Mutational analysis of a nanobody designed against a DUF3850 protein

The target is a DUF3850 domain-containing protein from Clostridium.

Target sequence: MKKHELKLLIKYFKDVEQGRKTFELRKNDRDFQVGDTLILKEYHPGDTDYKDGIYIPAHYTNNETVKKIVYILQGGQCGLEEGYVILGIQ

Starting nanobody (VHH), numbered sequentially along the chain: QVQLVESGGGLVQPRGSLRLSCAASGFLLIFDYISWYRQAPGKEREMVSTIDIFTSTINYSDSVKGRFTISRDNAKNTVYLHMNSLKPEDTAVYYCNAVDNWDDPWGQGTQVTVSS

Predicted structure:
């Protein structure tokens, strides 16, 4: 059983953490297996929302959530390109 | 890794306009965010504009609001920065950046020079 540390954009973090988003589309660049653990690390892509326009660069927020791979849809089928996977997570 | 290529930079008079383009190589230019940054000589790179591709939410830095517009043509796999009412302080190298859950590629930049 392996542990995979992966970036997870902040816009998806709460939905994944709370179990509303139960899948992850990823490059198959790691040996993902059913039963492996994902450590999903929240990533902020940068922001111009401050009143004085100060740029905040992209960064990890130090929040993370842990999920288990329970299913894998391999690429090369159903419109999913070869080299990608959809990971079912819980 | 997807490669991004900017184009459309050049020399322009104050109050002039330019349109920058950011095109991608690769098969899946479906990023969560596409952004324009700029870097003037001796300054830090700053974000100019960003678009959340899935929600179409757009943000601009205060320095460019009302003058610059970001847009996307999904069929052409291209994002634009429409720059109007250009000022000398807009002189910079402009970079395209894209971000998703696994990649954050940058282009090589295109020079914009605004001079009298």
């Amino acid at each position: 059983m392996k542990k995979h540390e992966l970036k997870l954009l902040i816009k998806y973090f709460k939905d994944v953490e709370q179990g509303r988003k139960t899948f992850e589309l990823r490059k198959n660049d790691r040996d993902f297996q059913v039963g492996d653990t994902l450590i999903l690390k929240e990533y902020h892509p940068g922001d111009t929302d401050y009143k004085d326009g100060i740029y905040i660069p992209a960064h990890y927020t130090n929040n993370e959530t842990v999920k288990k791979i329970v299913y894998i849809l391999q690429g090369g089928q159903c419109g999913l390109e070869e080299g990608y996977v959809i990971l079912g997570i819980q | 890794q997807v490669q991004l290529v900017e184009s459309g930079g050049g020399l322009v008079q104050p109050r002039g306009s330019l349109r920058l383009s950011c095109a991608a190589s690769g098969f899946l230019l479906i990023f969560d965010y596409i952004s324009w940054y700029r870097q003037a000589p001796g300054k830090e790179r700053e974000m100019v504009s960003t678009i959340d591709i899935f929600t179409s939410t757009i943000n601009y830095s205060d320095s460019v609001k009302g003058r610059f517009t970001i847009s996307r043509d999904n069929a052409k796999n291209t994002v634009y920065l429409h720059m109007n009412s250009l000022k000398p302080e807009d002189t910079a190298v402009y970079y395209c950046n894209a971000v998703d859950n696994w990649d954050d590629p940058w282009g090589q930049g295109t020079q914009v020079t605004v001079s009298s």

Every structure and binding outcome described here is a computational prediction, with no experimental measurement behind it.

Step 1. The binder receives arginine in place of Leu28, tryptophan in place of both Tyr33 and Val99, and tyrosine in place of Asp100. In CDR1, Leu28 has no steady contact, while Tyr33 rests against target Leu9, Lys11 and Pro45. In CDR3, Val99 grazes target Lys7, Leu9, Tyr43 and Pro45, and the Asp100 backbone hydrogen-bonds to target Lys7. The calculation strongly disfavors the set, so the starting design remains the running best. No reliable pose emerges, possibly because three large aromatic side chains crowd the interface.

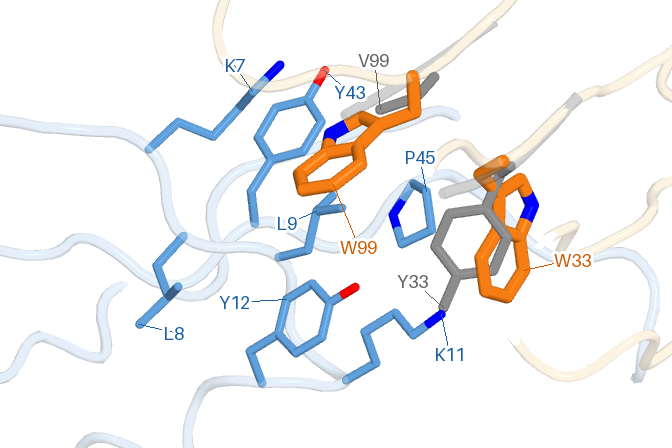
Tryptophan in place of binder Tyr33 and Val99, overlaid on the earlier pose, with old side chains gray, new ones orange and target residues, including Leu9, Lys11 and Pro45, blue. Each close-up shows one of several predicted models, with close polar atoms joined by dashes; only those that persist from model to model count as bonds in the text.

Step 2. Glycine in place of Phe54 removes a CDR2 ring that only brushes target Lys11 and Tyr12. The mutation is predicted to be neutral and is not kept. Gly54 makes no steady contact, and the ring appears to contribute little.

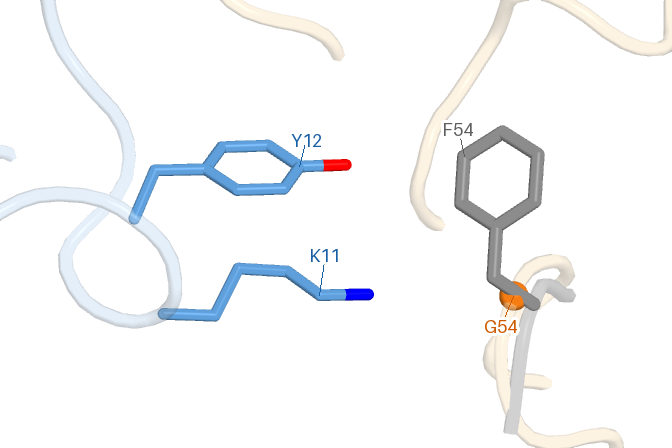
Glycine in place of binder Phe54, beside target Lys11 and Tyr12.

Step 3. This variant has asparagine in place of Asp32, glutamate in place of Asp52, histidine in place of Phe54 and glutamine in place of Asn101. Both aspartates form salt bridges with target Lys11, which Phe54 skims, and Asp32 also hydrogen-bonds to target Tyr12. Asn101 in CDR3 nestles among target Leu8, Leu9, Tyr12 and Arg26. The combination is expected to reduce affinity and is dropped. Its placement is uncertain; losing a charge and lengthening two polar side chains could each disturb the fit.

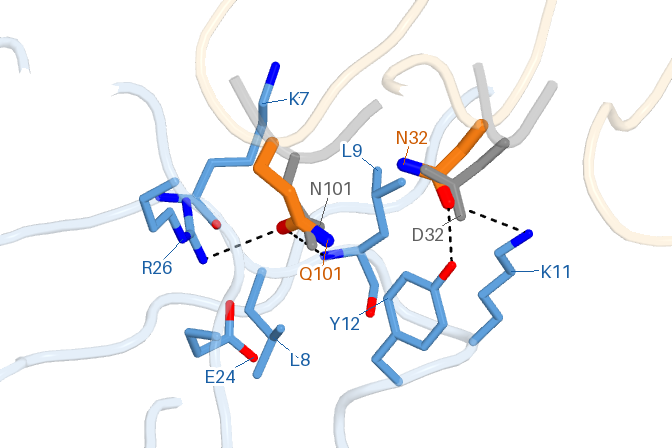
Glutamine in place of binder Asn101 and asparagine in place of Asp32, with target Leu9, Lys11, Tyr12 and Arg26.

Step 4. Tryptophan in place of Asn101 is tested alone. The asparagine hydrogen-bonds to the backbone of target Leu9 and, through its own backbone, to target Arg26. The change is predicted to be highly deleterious and is discarded. No dependable binding mode results, suggesting that an indole cannot occupy a site suited to a small amide.

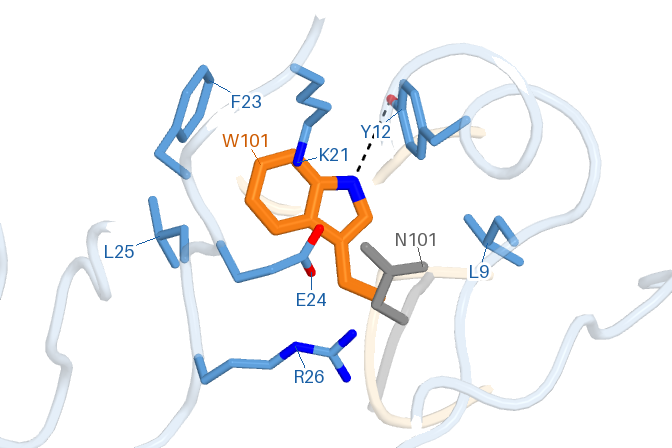
Tryptophan in place of binder Asn101, among target Leu9, Tyr12, Glu24 and Arg26.

Step 5. Glycine in place of Asp103 deletes the CDR3 carboxylate that pairs with target Lys27. This variant is far inferior by the score and is set aside. It cannot be placed with confidence. Loss of the salt bridge is a likely cause, although glycine may also loosen the loop.

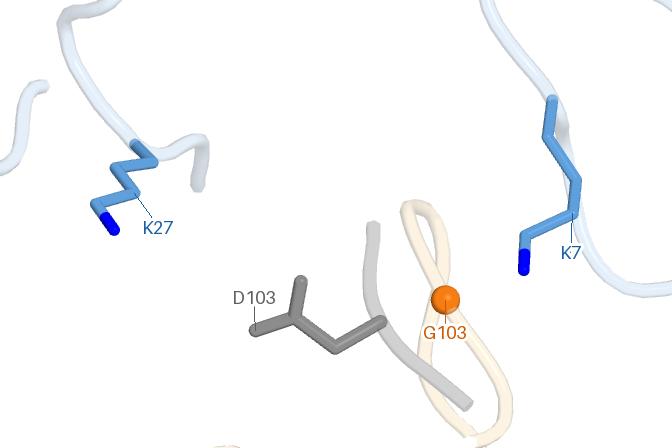
Glycine in place of binder Asp103, near target Lys7 and Lys27.

Step 6. The binder takes leucine in place of Asp32, valine in place of both Tyr33 and Asp100, and glutamate in place of Asn101. Together the original residues engage target Lys7 through Leu9, Lys11, Tyr12, Arg26 and Pro45. Affinity is expected to be greatly reduced, and the running best stands. The pose is unresolved, plausibly because several polar interactions are disrupted at once.

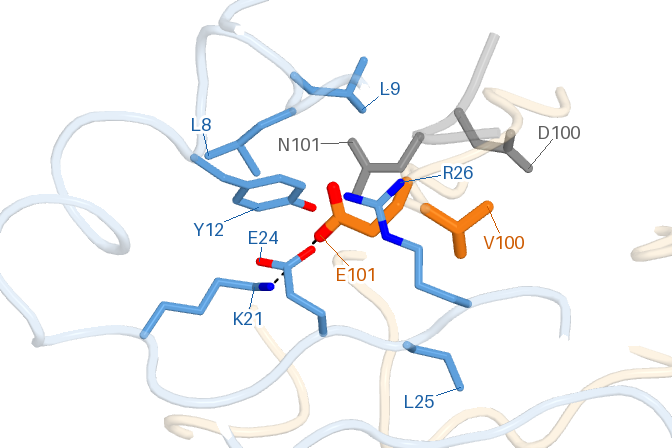
Glutamate in place of binder Asn101 and valine in place of Asp100, with target Leu8, Leu9, Tyr12 and Arg26.

Step 7. Asparagine in place of Phe27 alters a CDR1 residue with no persistent target contact. The calculation is indifferent, and phenylalanine stays. Asn27 makes no steady contact either, which may explain the tolerance. Elsewhere, binder Met47 loses its packing against target Asp47 at no evident cost.

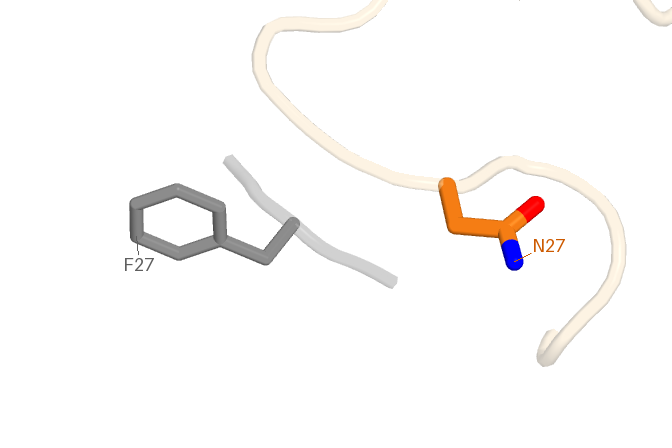
Asparagine in place of binder Phe27, with the old binder overlaid on the new pose and no target residue close enough to draw.

Step 8. Phenylalanine in place of Tyr33 is paired with tyrosine in place of Asp100. The original ring lies against target Leu9, Lys11 and Pro45, and the aspartate bonds through its backbone to target Lys7. The pair is disfavored by the calculation and is not adopted. Without a trustworthy pose, the effects of the missing hydroxyl and the added CDR3 bulk remain unclear.

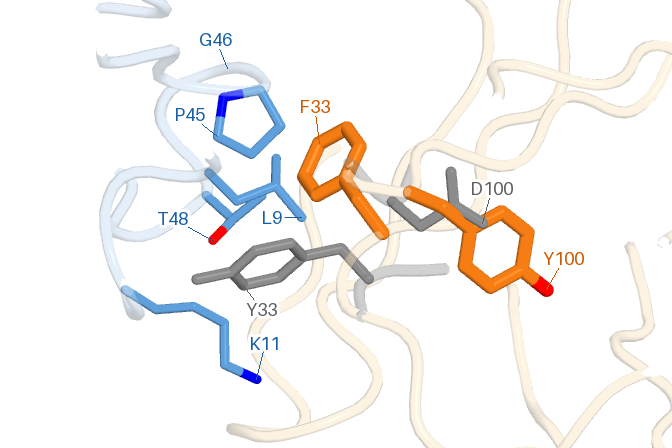
Phenylalanine in place of binder Tyr33 and tyrosine in place of Asp100, with target Leu9, Lys11 and Pro45.

Step 9. The mutations are asparagine in place of Leu28, threonine in place of Val99, alanine in place of Asp100 and proline in place of Asp104. Apart from the Asp100 backbone bond, contact is marginal, with Val99 and Asp104 both grazing target Lys7 and Tyr43. The set is predicted to be deleterious and is rejected. No clear pose is found; proline may distort CDR3, but its effect is not isolated.

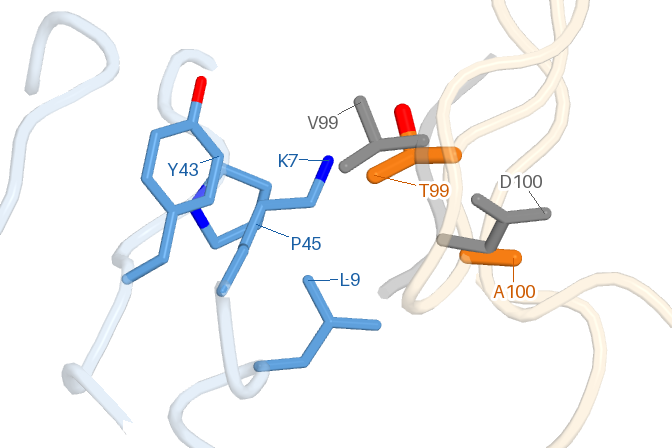
Threonine in place of binder Val99 and alanine in place of Asp100, facing target Lys7, Leu9, Tyr43 and Pro45.

Step 10. Leucine in place of Phe27, which lacks a steady contact, accompanies valine in place of Asp52, the CDR2 partner of target Lys11. The result is much inferior by the score, leaving the running best unchanged. The complex is poorly defined. Since binder position 27 tolerates asparagine, suspicion falls on exchanging a carboxylate for a branched hydrophobic group next to the lysine.

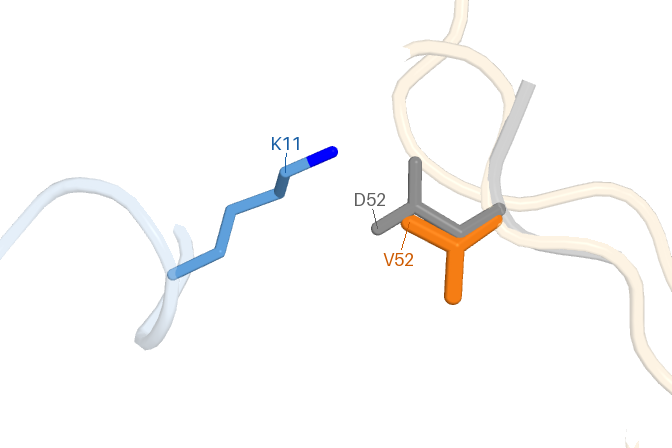
Valine in place of binder Asp52, overlaid on the earlier pose beside target Lys11.

Step 11. Serine in place of Trp102 removes a large CDR3 ring that lies across target Leu25, Arg26, Lys27 and Tyr84. The calculation strongly favors this mutation, and the variant becomes the running best. Ser102 hydrogen-bonds to the backbone of target Lys27. A small polar residue may let the loop settle against this strand, a fit apparently worth more than the broad packing of the indole.

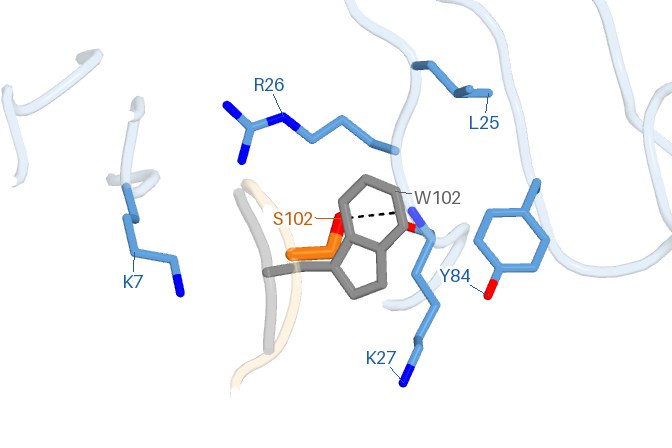
Serine in place of binder Trp102, with target Leu25, Arg26, Lys27 and Tyr84.

Step 12. The Ser102 design receives methionine in place of Asp32, aspartate in place of Tyr33, tyrosine in place of Thr50 and histidine in place of Asn59. The CDR1 pair engages target Leu9, Lys11, Tyr12 and Pro45, whereas the CDR2 pair just reaches target Thr48. These changes are expected to reduce affinity sharply and are not retained. No credible pose remains, perhaps because CDR1 gives up both a salt bridge and its aromatic packing.

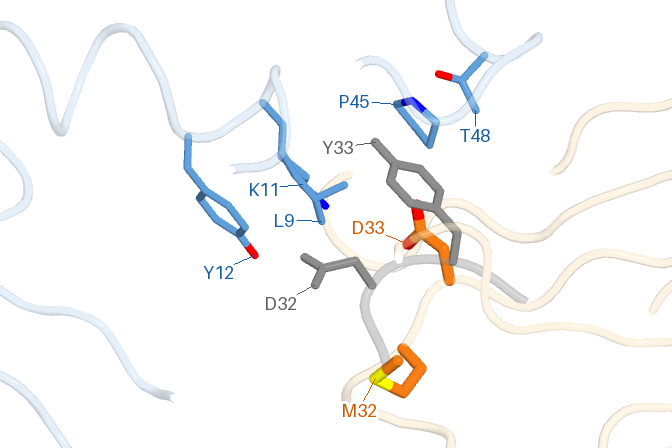
Aspartate in place of binder Tyr33 and methionine in place of Asp32, overlaid on the earlier pose with target Leu9, Lys11, Tyr12 and Pro45.

Step 13. Glutamate in place of Val99 is combined with isoleucine in place of Asp100. The valine lightly touches target Lys7 and Leu9, and the aspartate's backbone bonds to that lysine. The pair is predicted to be severely deleterious and is abandoned. The new contacts cannot be assigned, but a charge near the nonpolar target Leu9 could be costly to bury.

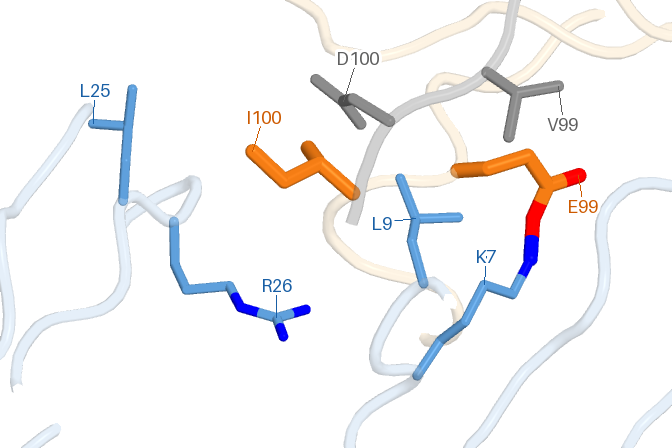
Isoleucine in place of binder Asp100 and glutamate in place of Val99, with target Lys7, Leu9, Leu25 and Arg26.

Step 14. Arginine in place of Ser102 changes the residue bonded to the backbone of target Lys27. It is heavily disfavored by the calculation, so serine stays. Arg102 leans on target Leu25, Arg26 and Tyr84, and binder Asp32 gains packing against target Lys11, but the hydrogen bond from position 102 is gone. As with tryptophan, wider contact seems a poor exchange for a compact polar fit.

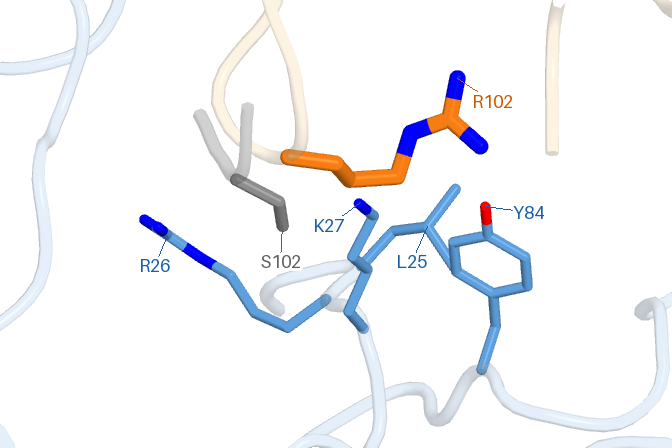
Arginine in place of binder Ser102, near target Leu25, Arg26, Lys27 and Tyr84.

Step 15. The binder carries glycine in place of Phe54, alanine in place of both Asp100 and Asp104, and glutamate in place of Asp103. Phe54 and Asp104 make only glancing contacts, while Asp100 bonds to target Lys7 and Asp103 pairs with target Lys27. By the score the variant is far inferior, and it is dropped. Its orientation is uncertain. Because Gly54 alone is neutral in step 2, the CDR3 changes are the likelier cause, perhaps through altered salt-bridge geometry.

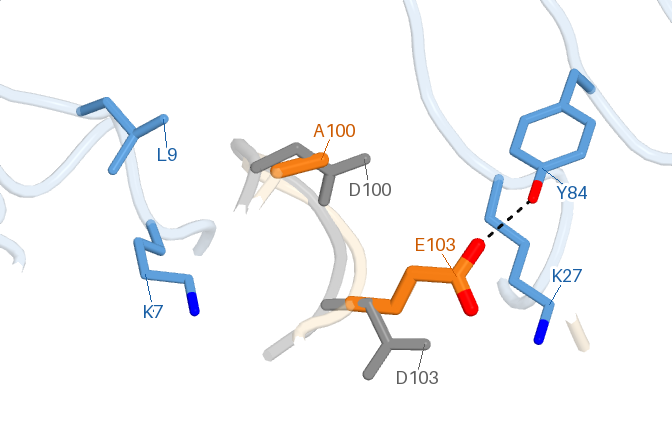
Glutamate in place of binder Asp103 and alanine in place of Asp100, with target Lys7, Leu9, Lys27 and Tyr84.

Step 16. This step puts isoleucine in place of both Leu28 and Val99, serine in place of Asn59 and asparagine in place of Asp100. Leu28 has no stable contact, Asn59 skims target Thr48, Val99 grazes target Lys7 and Leu9, and Asp100 makes its backbone bond to target Lys7. The set is expected to enhance affinity, and all four mutations enter the running best. Ile99 now packs against target Leu9 and Tyr43, Ser59 meets target Thr48, and Asn100 preserves the backbone bond. Binder Glu46 gains contact with target Tyr55, while binder Phe27 loses a contact with target Glu81 present in the preceding running best. Isoleucine may fill space that valine leaves open, although no single mutation can be credited.

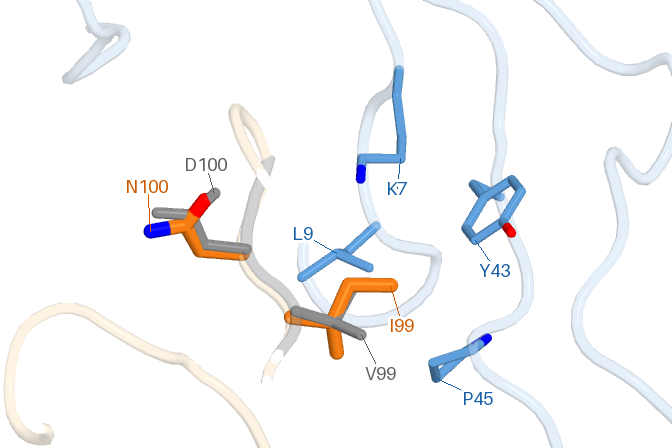
Isoleucine in place of binder Val99 and asparagine in place of Asp100, facing target Lys7, Leu9, Tyr43 and Pro45.

Step 17. Valine in place of Ser102 replaces a residue that now both rests on target Lys27 and bonds to its backbone. The mutation is predicted to be deleterious and is not kept. Val102 touches target Arg26 and Lys27 without the hydrogen bond, suggesting that modest size alone does not reproduce the fit of serine.

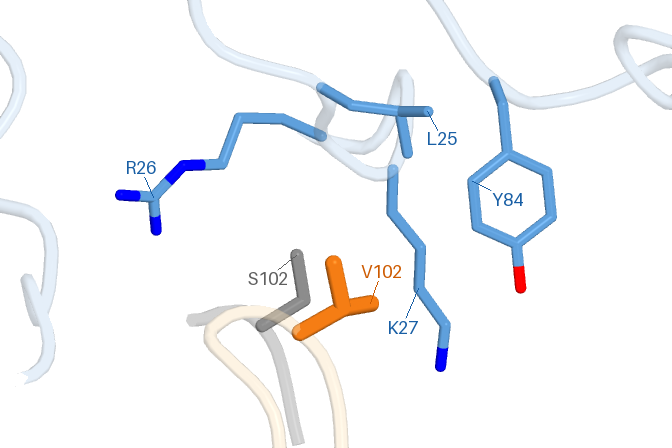
Valine in place of binder Ser102, beside target Leu25, Arg26, Lys27 and Tyr84.

Step 18. CDR2 receives glycine in place of Asp52, which pairs with target Lys11, and lysine in place of Ser59, which sits against target Thr48. Predicted affinity is essentially unchanged, and neither mutation is carried forward. Gly52 has no steady contact, while Lys59 packs against target Asp47 and Thr48 and forms a salt bridge with the former. One ion pair may offset the other, or the Asp52 bridge may matter less than step 10 suggests.

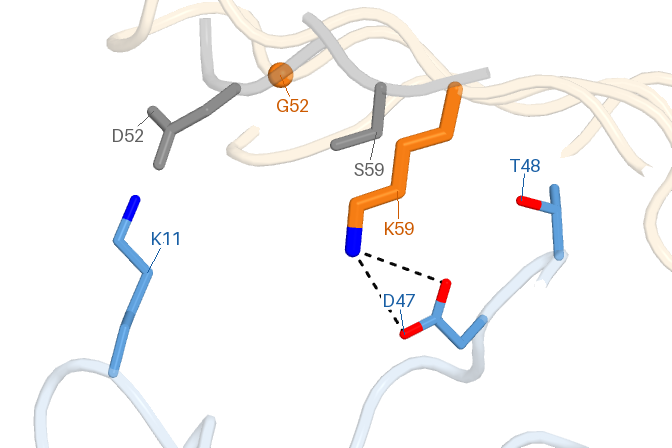
Lysine in place of binder Ser59 and glycine in place of Asp52, with target Lys11, Asp47 and Thr48.

Step 19. Valine in place of Ile34 in CDR1 is joined by lysine in place of Ile58 in CDR2. Neither isoleucine has a lasting target contact. The pair is superior by the score and joins the running best. The new residues also lack steady contacts, so direct interactions do not explain the gain.

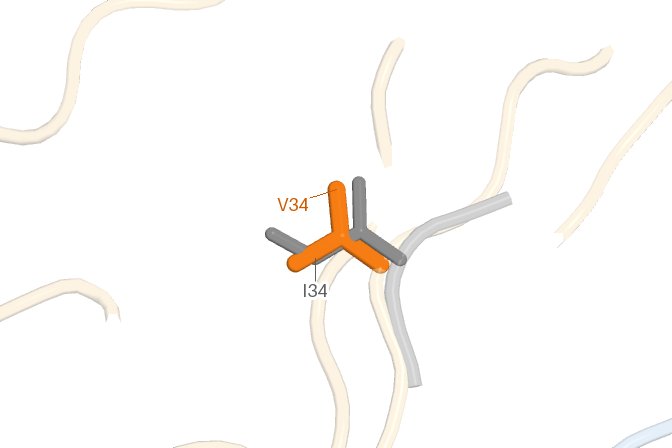
Valine in place of binder Ile34, with no target residue near enough to draw.

The best design overall combines the mutations of steps 11, 16 and 19: Ile28, Val34, Lys58, Ser59, Ile99, Asn100 and Ser102. The calculation strongly favors it over the starting nanobody, and its interface is predicted with confidence.

Final sequence: QVQLVESGGGLVQPRGSLRLSCAASGFILIFDYVSWYRQAPGKEREMVSTIDIFTSTKSYSDSVKGRFTISRDNAKNTVYLHMNSLKPEDTAVYYCNAINNSDDPWGQGTQVTVSS

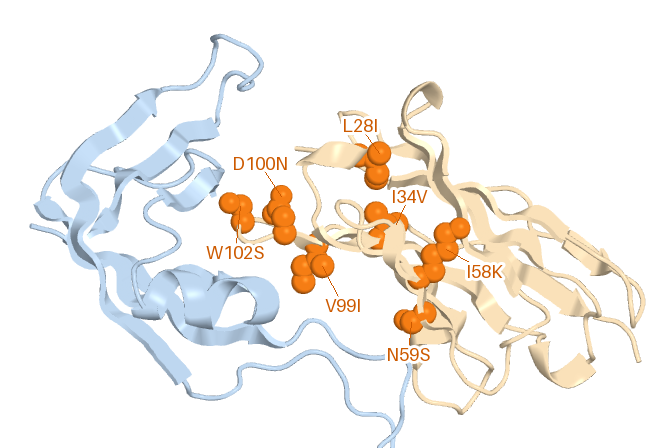
The whole final complex, with the target pale blue, the binder pale orange and side chains that differ from the start as orange spheres.

Against this target, the predictions favor a CDR3 that meets the strands with compact side chains and hydrogen bonds. Single mutations give the clearest support for three binder positions: a small amide at 101 to reach the backbone of target Leu9, serine at 102 to reach the backbone of target Lys27, and aspartate at 103 to pair with that lysine's charge. Evidence from combined mutations is weaker, but is consistent with a medium aliphatic residue at binder position 99, against target Leu9, Tyr43 and Pro45, and with asparagine or aspartate at 100, whose backbone bonds to target Lys7.

Around this core, the favored design offers Asp32 and Asp52 to target Lys11, bonds Asp32 to target Tyr12, and lays the Tyr33 ring against target Lys11 and Pro45. Binder Asp52 can give way to glycine, at least when Lys59 supplies another salt bridge. Framework Met47 covers target Gly46 through Thr48 and Tyr55, while binder Glu46 and Ser59 hydrogen-bond to target Tyr50 and Thr48, respectively; none of these three binder residues is tested alone. The predictions disfavor a large aromatic at binder position 101, bulky or nonpolar side chains at 102 and glycine at 103, as well as every tested combination that replaces Asp32 or Tyr33.